# Nanobody mutants against Imperialibacter arsenate reductase

Target, arsenate reductase from Imperialibacter (possibly a single domain): MSSLQTHSRVAIFIYSRAKVRDRKLLARAEALNVKLKKIDIDAEKLTSTHFASLASDMTVDVCDLIDPRIIEGYKISDTEGTLKLINKNPELLKTPIVVTSERVKYIGDYGDLEAIDQLFSPSVKSNL

Starting nanobody (VHH): EVKLVESGGGLVQPGGSLRLSCAASGFLFSSNNMGWYRQTPGKQRDLVADINILGDTNYGDSVKGRFTISRDNTKNTVYLQMNSLKPEDTAVYYCAAKFIWDEDIDYWGQGTQVTVSS

The site combined a target helix running through Thr49, His50, Ser53 and Asp57, strand residues including Val10, Ile12 and Lys37, a loop from Thr100 to Arg103, and Gln5 and His7 near the N-terminus. The binder's CDR1 met the helix and loop, CDR2 lay against the helix, and CDR3 reached across to the strands and N-terminal segment. Numbering is sequential along each chain and follows no antibody scheme.

All structures and changes in binding described here came from computational prediction, and none was measured. Each mutant was made from, and compared with, the best design so far, called the baseline.

## 1. W101F

W101F sharply decreased predicted affinity. In the starting design, CDR3 residue Trp101 sat against target Ile12, Ile14, Ile39, Leu46, His50, Leu54 and Val99, a largely hydrophobic pocket formed by strands, loop and helix. The mutant could not be placed reliably, so its contacts were unknown. Phenylalanine is aromatic but smaller than tryptophan, and may have filled the pocket too poorly.

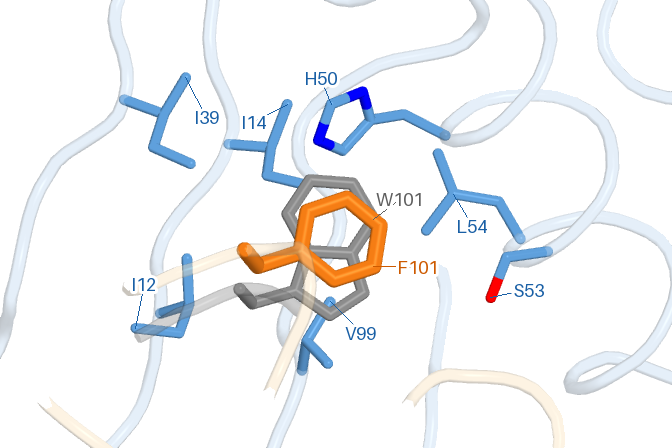
W101F, with the old side chain in gray, the new one in orange, and target residues including Ile12, Ile39 and His50 in blue. Throughout, dashed lines are the polar contacts of just the one model drawn; only those that persist from model to model count as bonds in the text.

## 2. W101Y

Predicted affinity also decreased steeply with W101Y. No dependable binding pose emerged to compare with the packing of binder Trp101. Tyrosine lacks the breadth of the indole ring and adds a hydroxyl that is costly to bury among aliphatic side chains, so aromatic character alone appeared insufficient here.

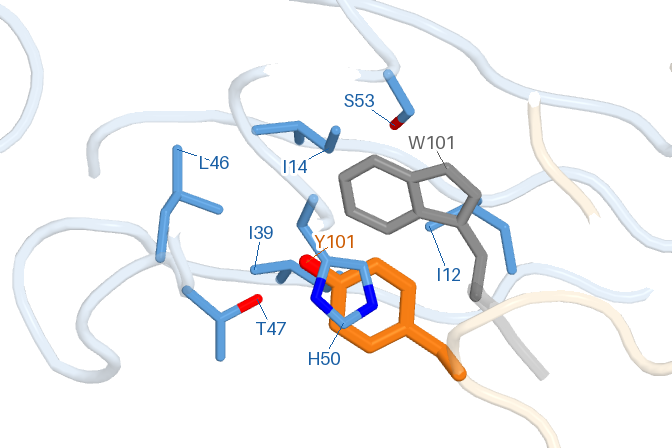
W101Y laid onto the baseline pose, with target Ile12, Ile14, Leu46 and His50.

## 3. D102K

D102K caused a large decrease in predicted affinity. Binder Asp102, in CDR3, had rested against target Lys37 and formed a salt bridge with it. The mutant's position on the target was uncertain, but reversing the charge plausibly turned that attraction into repulsion between lysines.

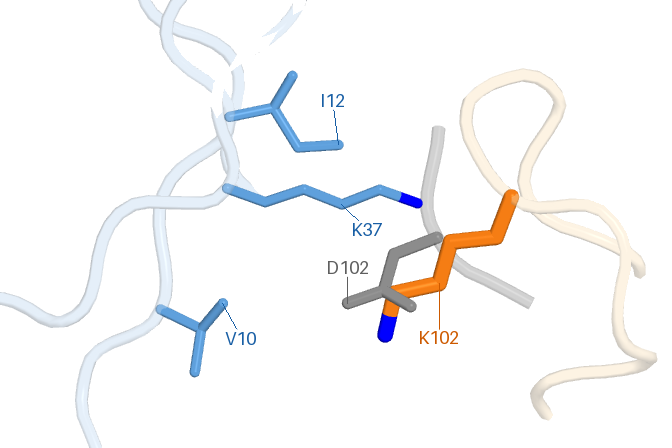
D102K with target Val10, Ile12 and Lys37.

## 4. S31H and W101L

Together, S31H and W101L greatly decreased predicted affinity. In the baseline, CDR1 residue Ser31 hydrogen-bonded to target Asp57 while binder Trp101 occupied the hydrophobic pocket. The mutant gave no trustworthy complex. Losing tryptophan could have been enough, judging by mutants 1 and 2, but the contribution of the histidine could not be separated.

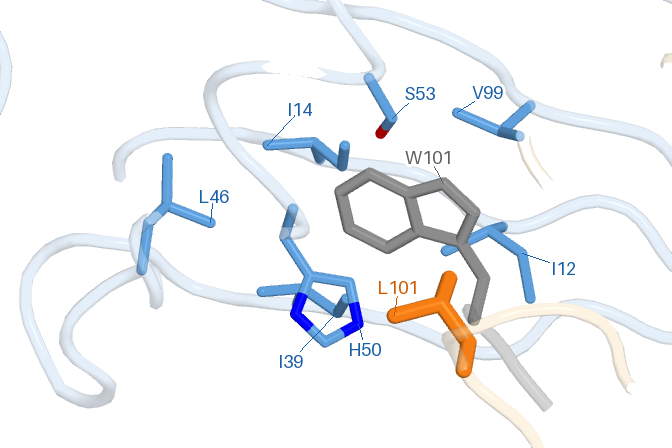
W101L superimposed on the baseline pose, with target Ile12, Ile39, His50 and Val99.

## 5. S30G and F99S

Predicted affinity decreased when S30G was paired with F99S. Binder Ser30 had hydrogen-bonded to target Asp57, whereas Gly30 bonded through its backbone to target Ser53, which also gained a bond from binder Ser31. In CDR3, Phe99 had lain against target Val99, Thr100 and Ser101, and its serine replacement found no lasting partner. Binder Ile105 also left target Val10. The lost aromatic packing was a plausible cause, although this mutant isolated neither mutation.

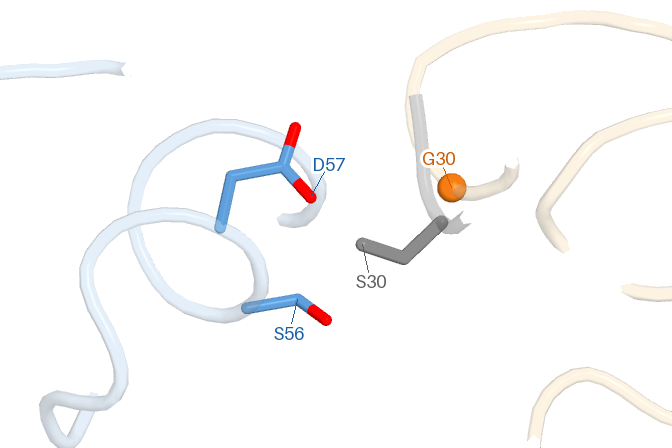
S30G beside target Ser56 and Asp57.

## 6. D102W

D102W decreased predicted affinity. The salt bridge to target Lys37 disappeared, and the new tryptophan leaned on target His7 and Val10. Binder Ile105 lost its contacts with those same residues, while binder Asp106 gained a hydrogen bond to target His7. The bulky ring seemed to take over surface that a neighbour already covered, giving little in return for the lost polar interaction.

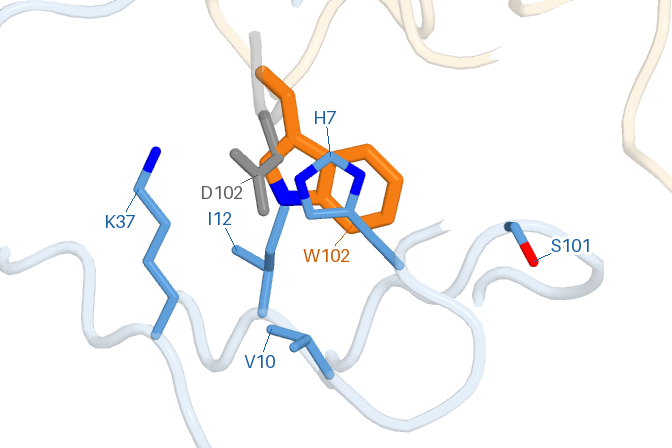
D102W with target His7, Val10, Ile12 and Lys37.

## 7. Y107N

With Y107N, predicted affinity decreased. Tyr107, at the end of CDR3, had packed against target Gln5, and the shorter asparagine kept no consistent contact. The losses spread along the loop: binder Ile100 parted from target Thr49, binder Trp101 from target Ile12, and binder Ile105 from target Val10. This suggested that the tyrosine helped position CDR3 as a whole.

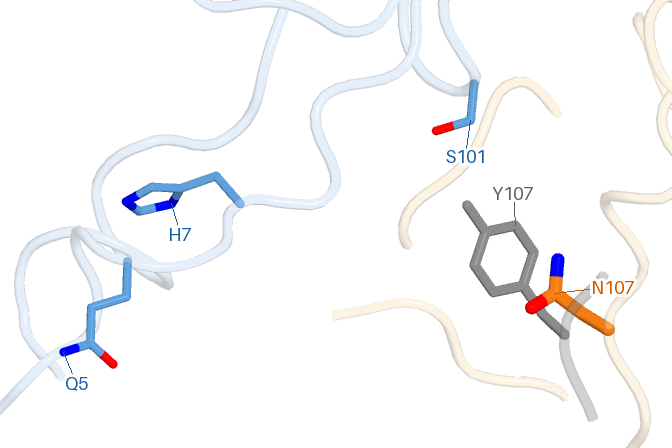
Y107N near target Gln5, His7 and Ser101.

## 8. D102I

The D102I mutant showed a decrease in predicted affinity. Isoleucine touched target Ile12 in place of the salt bridge to target Lys37, and binder Ile105 again lost target Val10. Binder Gln110 gained packing and a hydrogen bond to the backbone of target Met1, which evidently did not compensate. As with tryptophan, a hydrophobic side chain seemed a poor exchange for a polar one at binder position 102.

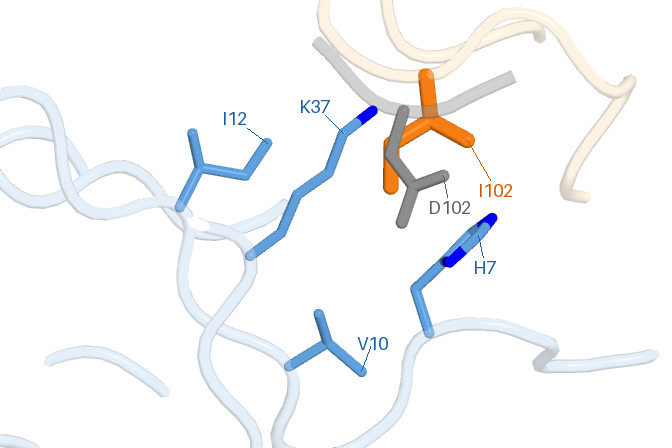
D102I among target His7, Val10, Ile12 and Lys37.

## 9. Y107W

Y107W strongly decreased predicted affinity. Where binder Tyr107 had met target Gln5, the tryptophan's contacts could not be assigned because the whole pose was unreliable. The larger ring may have fitted badly beside the target's N-terminal segment. Tyrosine had now outperformed both a smaller and a larger replacement.

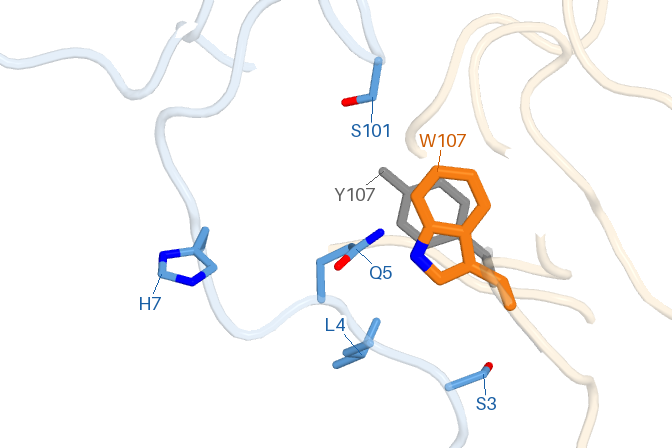
Y107W with target Ser3, Leu4, Gln5 and His7.

## 10. L28F and I100L

Combining L28F with I100L decreased predicted affinity. In CDR1, Phe28 kept the leucine's packing on target Asp57, Ser101, Glu102 and Arg103 and its backbone bond to Ser101, and also reached target Val104. In CDR3, Leu100 still touched target Thr49 and His50 but lacked the backbone hydrogen bond to His50. Binder Ser31 gained a bond to target Ser53. Added contacts therefore did not guarantee improvement, and either the missing bond or the bulkier ring could have been responsible.

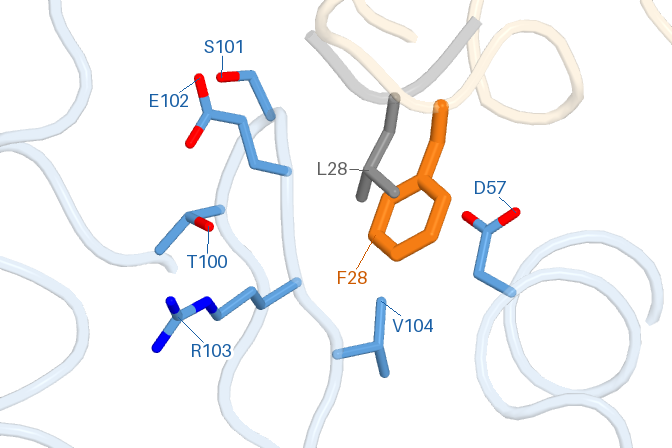
L28F against target Asp57 and the stretch from Thr100 to Val104.

## 11. I100D and D106T

A large decrease in predicted affinity followed I100D and D106T. Binder Ile100 had packed against target Thr49 and His50, with a backbone bond to the latter, whereas binder Asp106 only grazed target His7. The mutant had no well-defined pose. Placing a charge against the helix, next to binder Trp101, seemed the likelier problem, though neither mutation was tested alone.

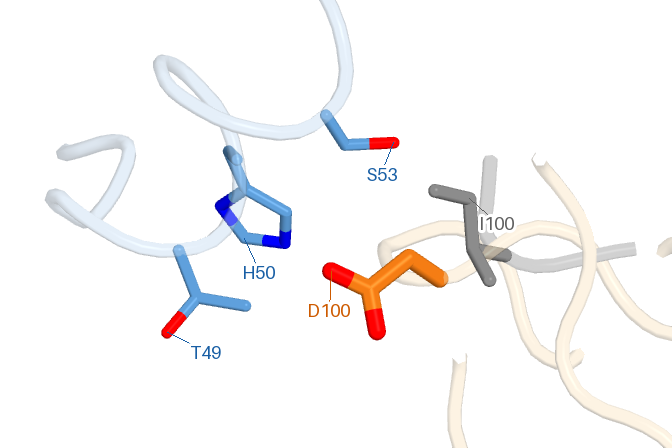
I100D beside target Thr49, His50 and Ser53.

## 12. L54H

L54H decreased predicted affinity by a wide margin. The binder's Leu54, in CDR2, had rested on target Thr49, and the histidine mutant could not be positioned with confidence. A polar, planar ring may have suited that surface less well than leucine, but so modest a contact did not fully explain the size of the effect. The starting design remained the baseline.

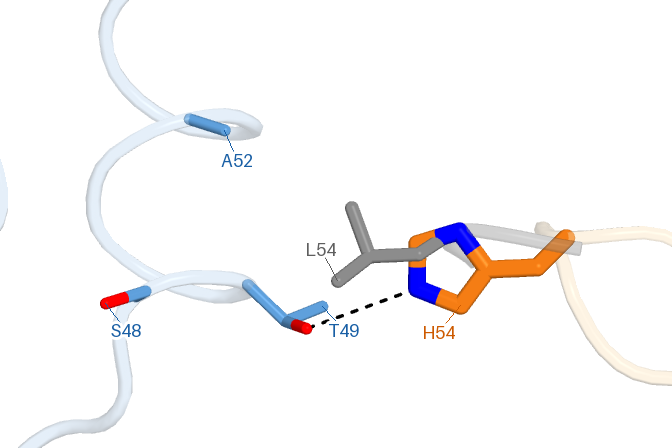
L54H with target Ser48, Thr49 and Ala52.

## 13. I53V

I53V increased predicted affinity and was carried into the baseline. CDR2 residue Ile53 had touched target Thr49 and Ser53, and valine kept only Thr49. Around it, binder Ser31 and the backbone of binder Ser30 gained hydrogen bonds to target Ser53, and binder Asn52 came against target Thr49 as binder Ile100 left it. In this background, trimming the side chain may have let neighbouring residues settle better onto the helix.

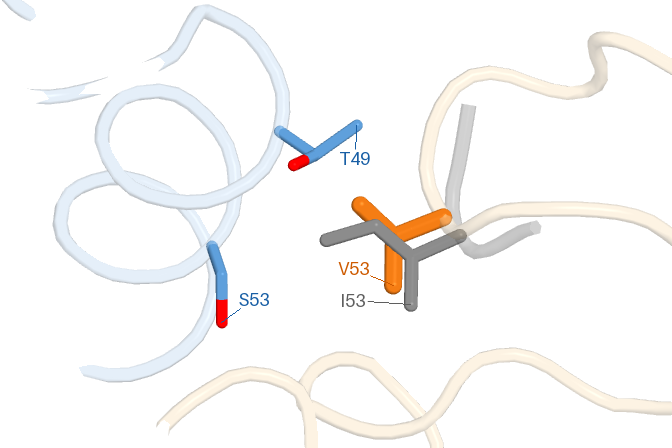
I53V next to target Thr49 and Ser53.

## 14. S30G

Predicted affinity increased with S30G, which joined I53V in the baseline. Binder Ser30 had bonded to target Ser53 through its backbone and to target Asp57 through its side chain, and Gly30 reached both through its backbone. Binder Ser31 added a backbone bond to target Asp57, binder Asn52 bonded to target Thr49, and binder Leu28 reached target Val104. In exchange, binder Ser31, Val53 and Phe99 lost their respective contacts with target Ser53, Thr49 and Ser101.

Glycine may have eased CDR1 into a backbone shape that matched the helix. The result also pointed to F99S as the liability in mutant 5, although the backgrounds differed.

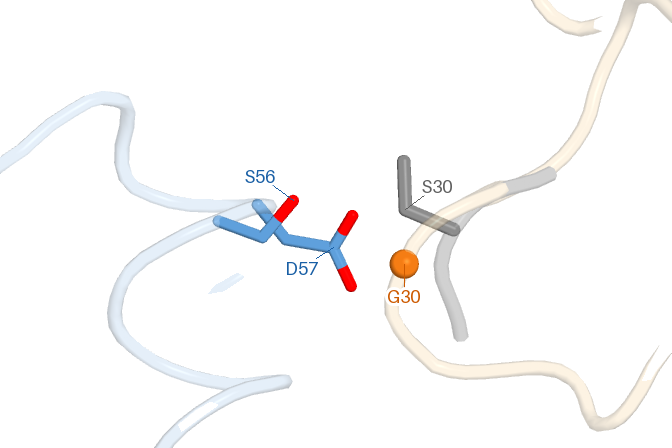
S30G with target Ser56 and Asp57.

## 15. G26A and G30D

G26A with G30D sharply decreased predicted affinity. Binder Gly26 had only brushed target Glu102, while the binder's Gly30 backbone bonded to target Ser53 and Asp57. No reliable complex was obtained. An aspartate so near target Asp57 could have been repelled, but the alanine might also have disturbed the shape of CDR1.

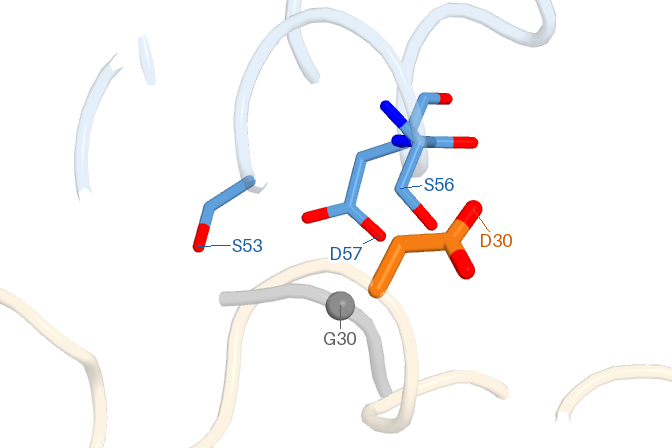
G30D laid onto the baseline pose, with target Ser53, Ser56 and Asp57.

## 16. G30N

G30N left predicted affinity essentially unchanged, and the baseline kept glycine. Binder Asn30 retained the backbone bond to target Ser53 and traded the one to target Asp57 for a side-chain bond to target Ser56. Elsewhere, the contacts gained in mutant 14 disappeared and those lost there returned. The position thus had room for a neutral side chain. Glycine and asparagine both tolerate unusual backbone angles, which might explain their similar results.

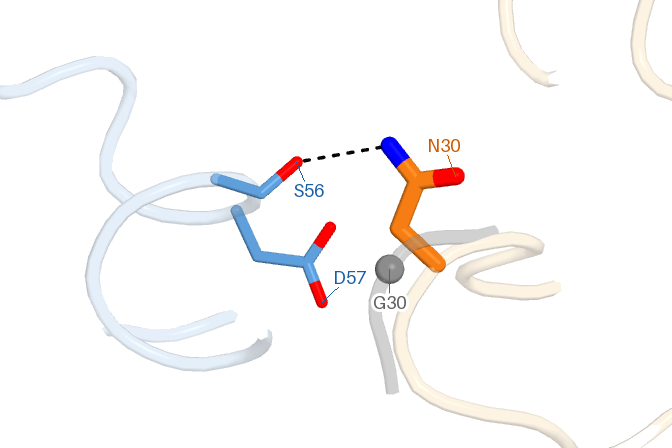
G30N alongside target Ser56 and Asp57.

## 17. L28D

L28D brought a steep decrease in predicted affinity. Binder Leu28 had nestled between target Asp57 and the stretch from Ser101 to Val104, bonding backbone to backbone with target Ser101. The mutant's binding mode was unresolved. Aspartate offers little nonpolar surface and would bring a negative charge close to target Asp57 and Glu102, so both lost packing and repulsion were plausible.

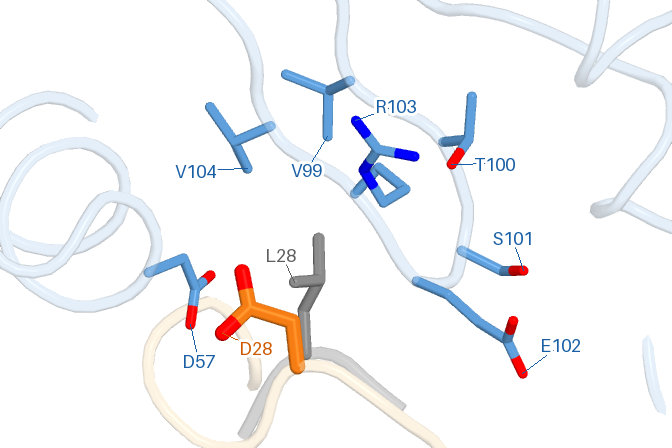
L28D overlaid on the baseline pose, with target Asp57, Ser101, Glu102, Arg103 and Val104.

## 18. V53I and D102Q

V53I and D102Q together increased predicted affinity, and both were kept. In the baseline, binder Val53 by then lay against target Ala52 and Ser53, and binder Asp102 had only marginal contact with target Lys37. The restored Ile53 packed against target Thr49, Ala52 and Ser56, and Gln102 against target Val10. Binder Phe99 regained target Ser101, and binder Ile100 regained target Thr49 and its backbone bond to target His50. Binder Asn52 stopped packing on target Thr49.

With the salt bridge already gone, a neutral polar residue may have cost little at binder position 102. Neither mutation could be credited alone.

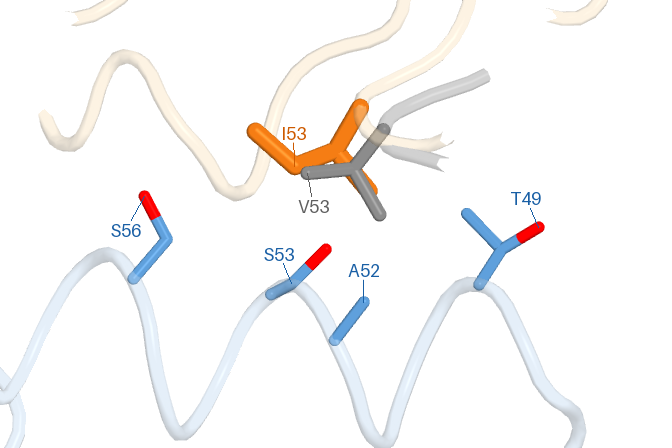
V53I with target Thr49, Ala52, Ser53 and Ser56.

## The resulting design and what the target wants

The best design overall was mutant 18: EVKLVESGGGLVQPGGSLRLSCAASGFLFGSNNMGWYRQTPGKQRDLVADINILGDTNYGDSVKGRFTISRDNTKNTVYLQMNSLKPEDTAVYYCAAKFIWQEDIDYWGQGTQVTVSS

It differed from the start by S30G and D102Q, since binder position 53 had returned to isoleucine. Its predicted affinity was far higher than the start's, and its interface was modelled with confidence.

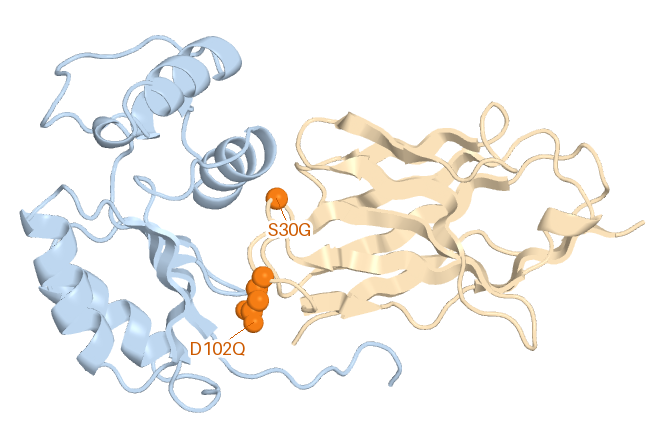
The final complex, with the target in pale blue, the binder in pale orange and the side chains that differ from the start as orange spheres.

The predictions favored a CDR3 anchored by Trp101 in the hydrophobic pocket between the target's helix and strands, where smaller aromatic rings were poor substitutes. They also favored keeping binder Tyr107 near the target's N-terminal segment and, on evidence from paired mutations only, binder Phe99 on the target loop and binder Ile100 on the helix. Binder position 102 did best with aspartate or glutamine.

In CDR1, the preferred pattern was leucine at 28, glycine or asparagine at 30, and backbone hydrogen bonds to the target helix around Ser53 and Asp57. In CDR2, it was leucine at 54 and a branched aliphatic residue at 53, where the choice of valine or isoleucine may depend on the surrounding sequence.

The predictions argued against lysine or bulky hydrophobic residues at binder position 102, histidine at 54 and aspartate at 28. Aspartate at binder positions 30 and 100 also looked worth avoiding, although each was seen only alongside another mutation.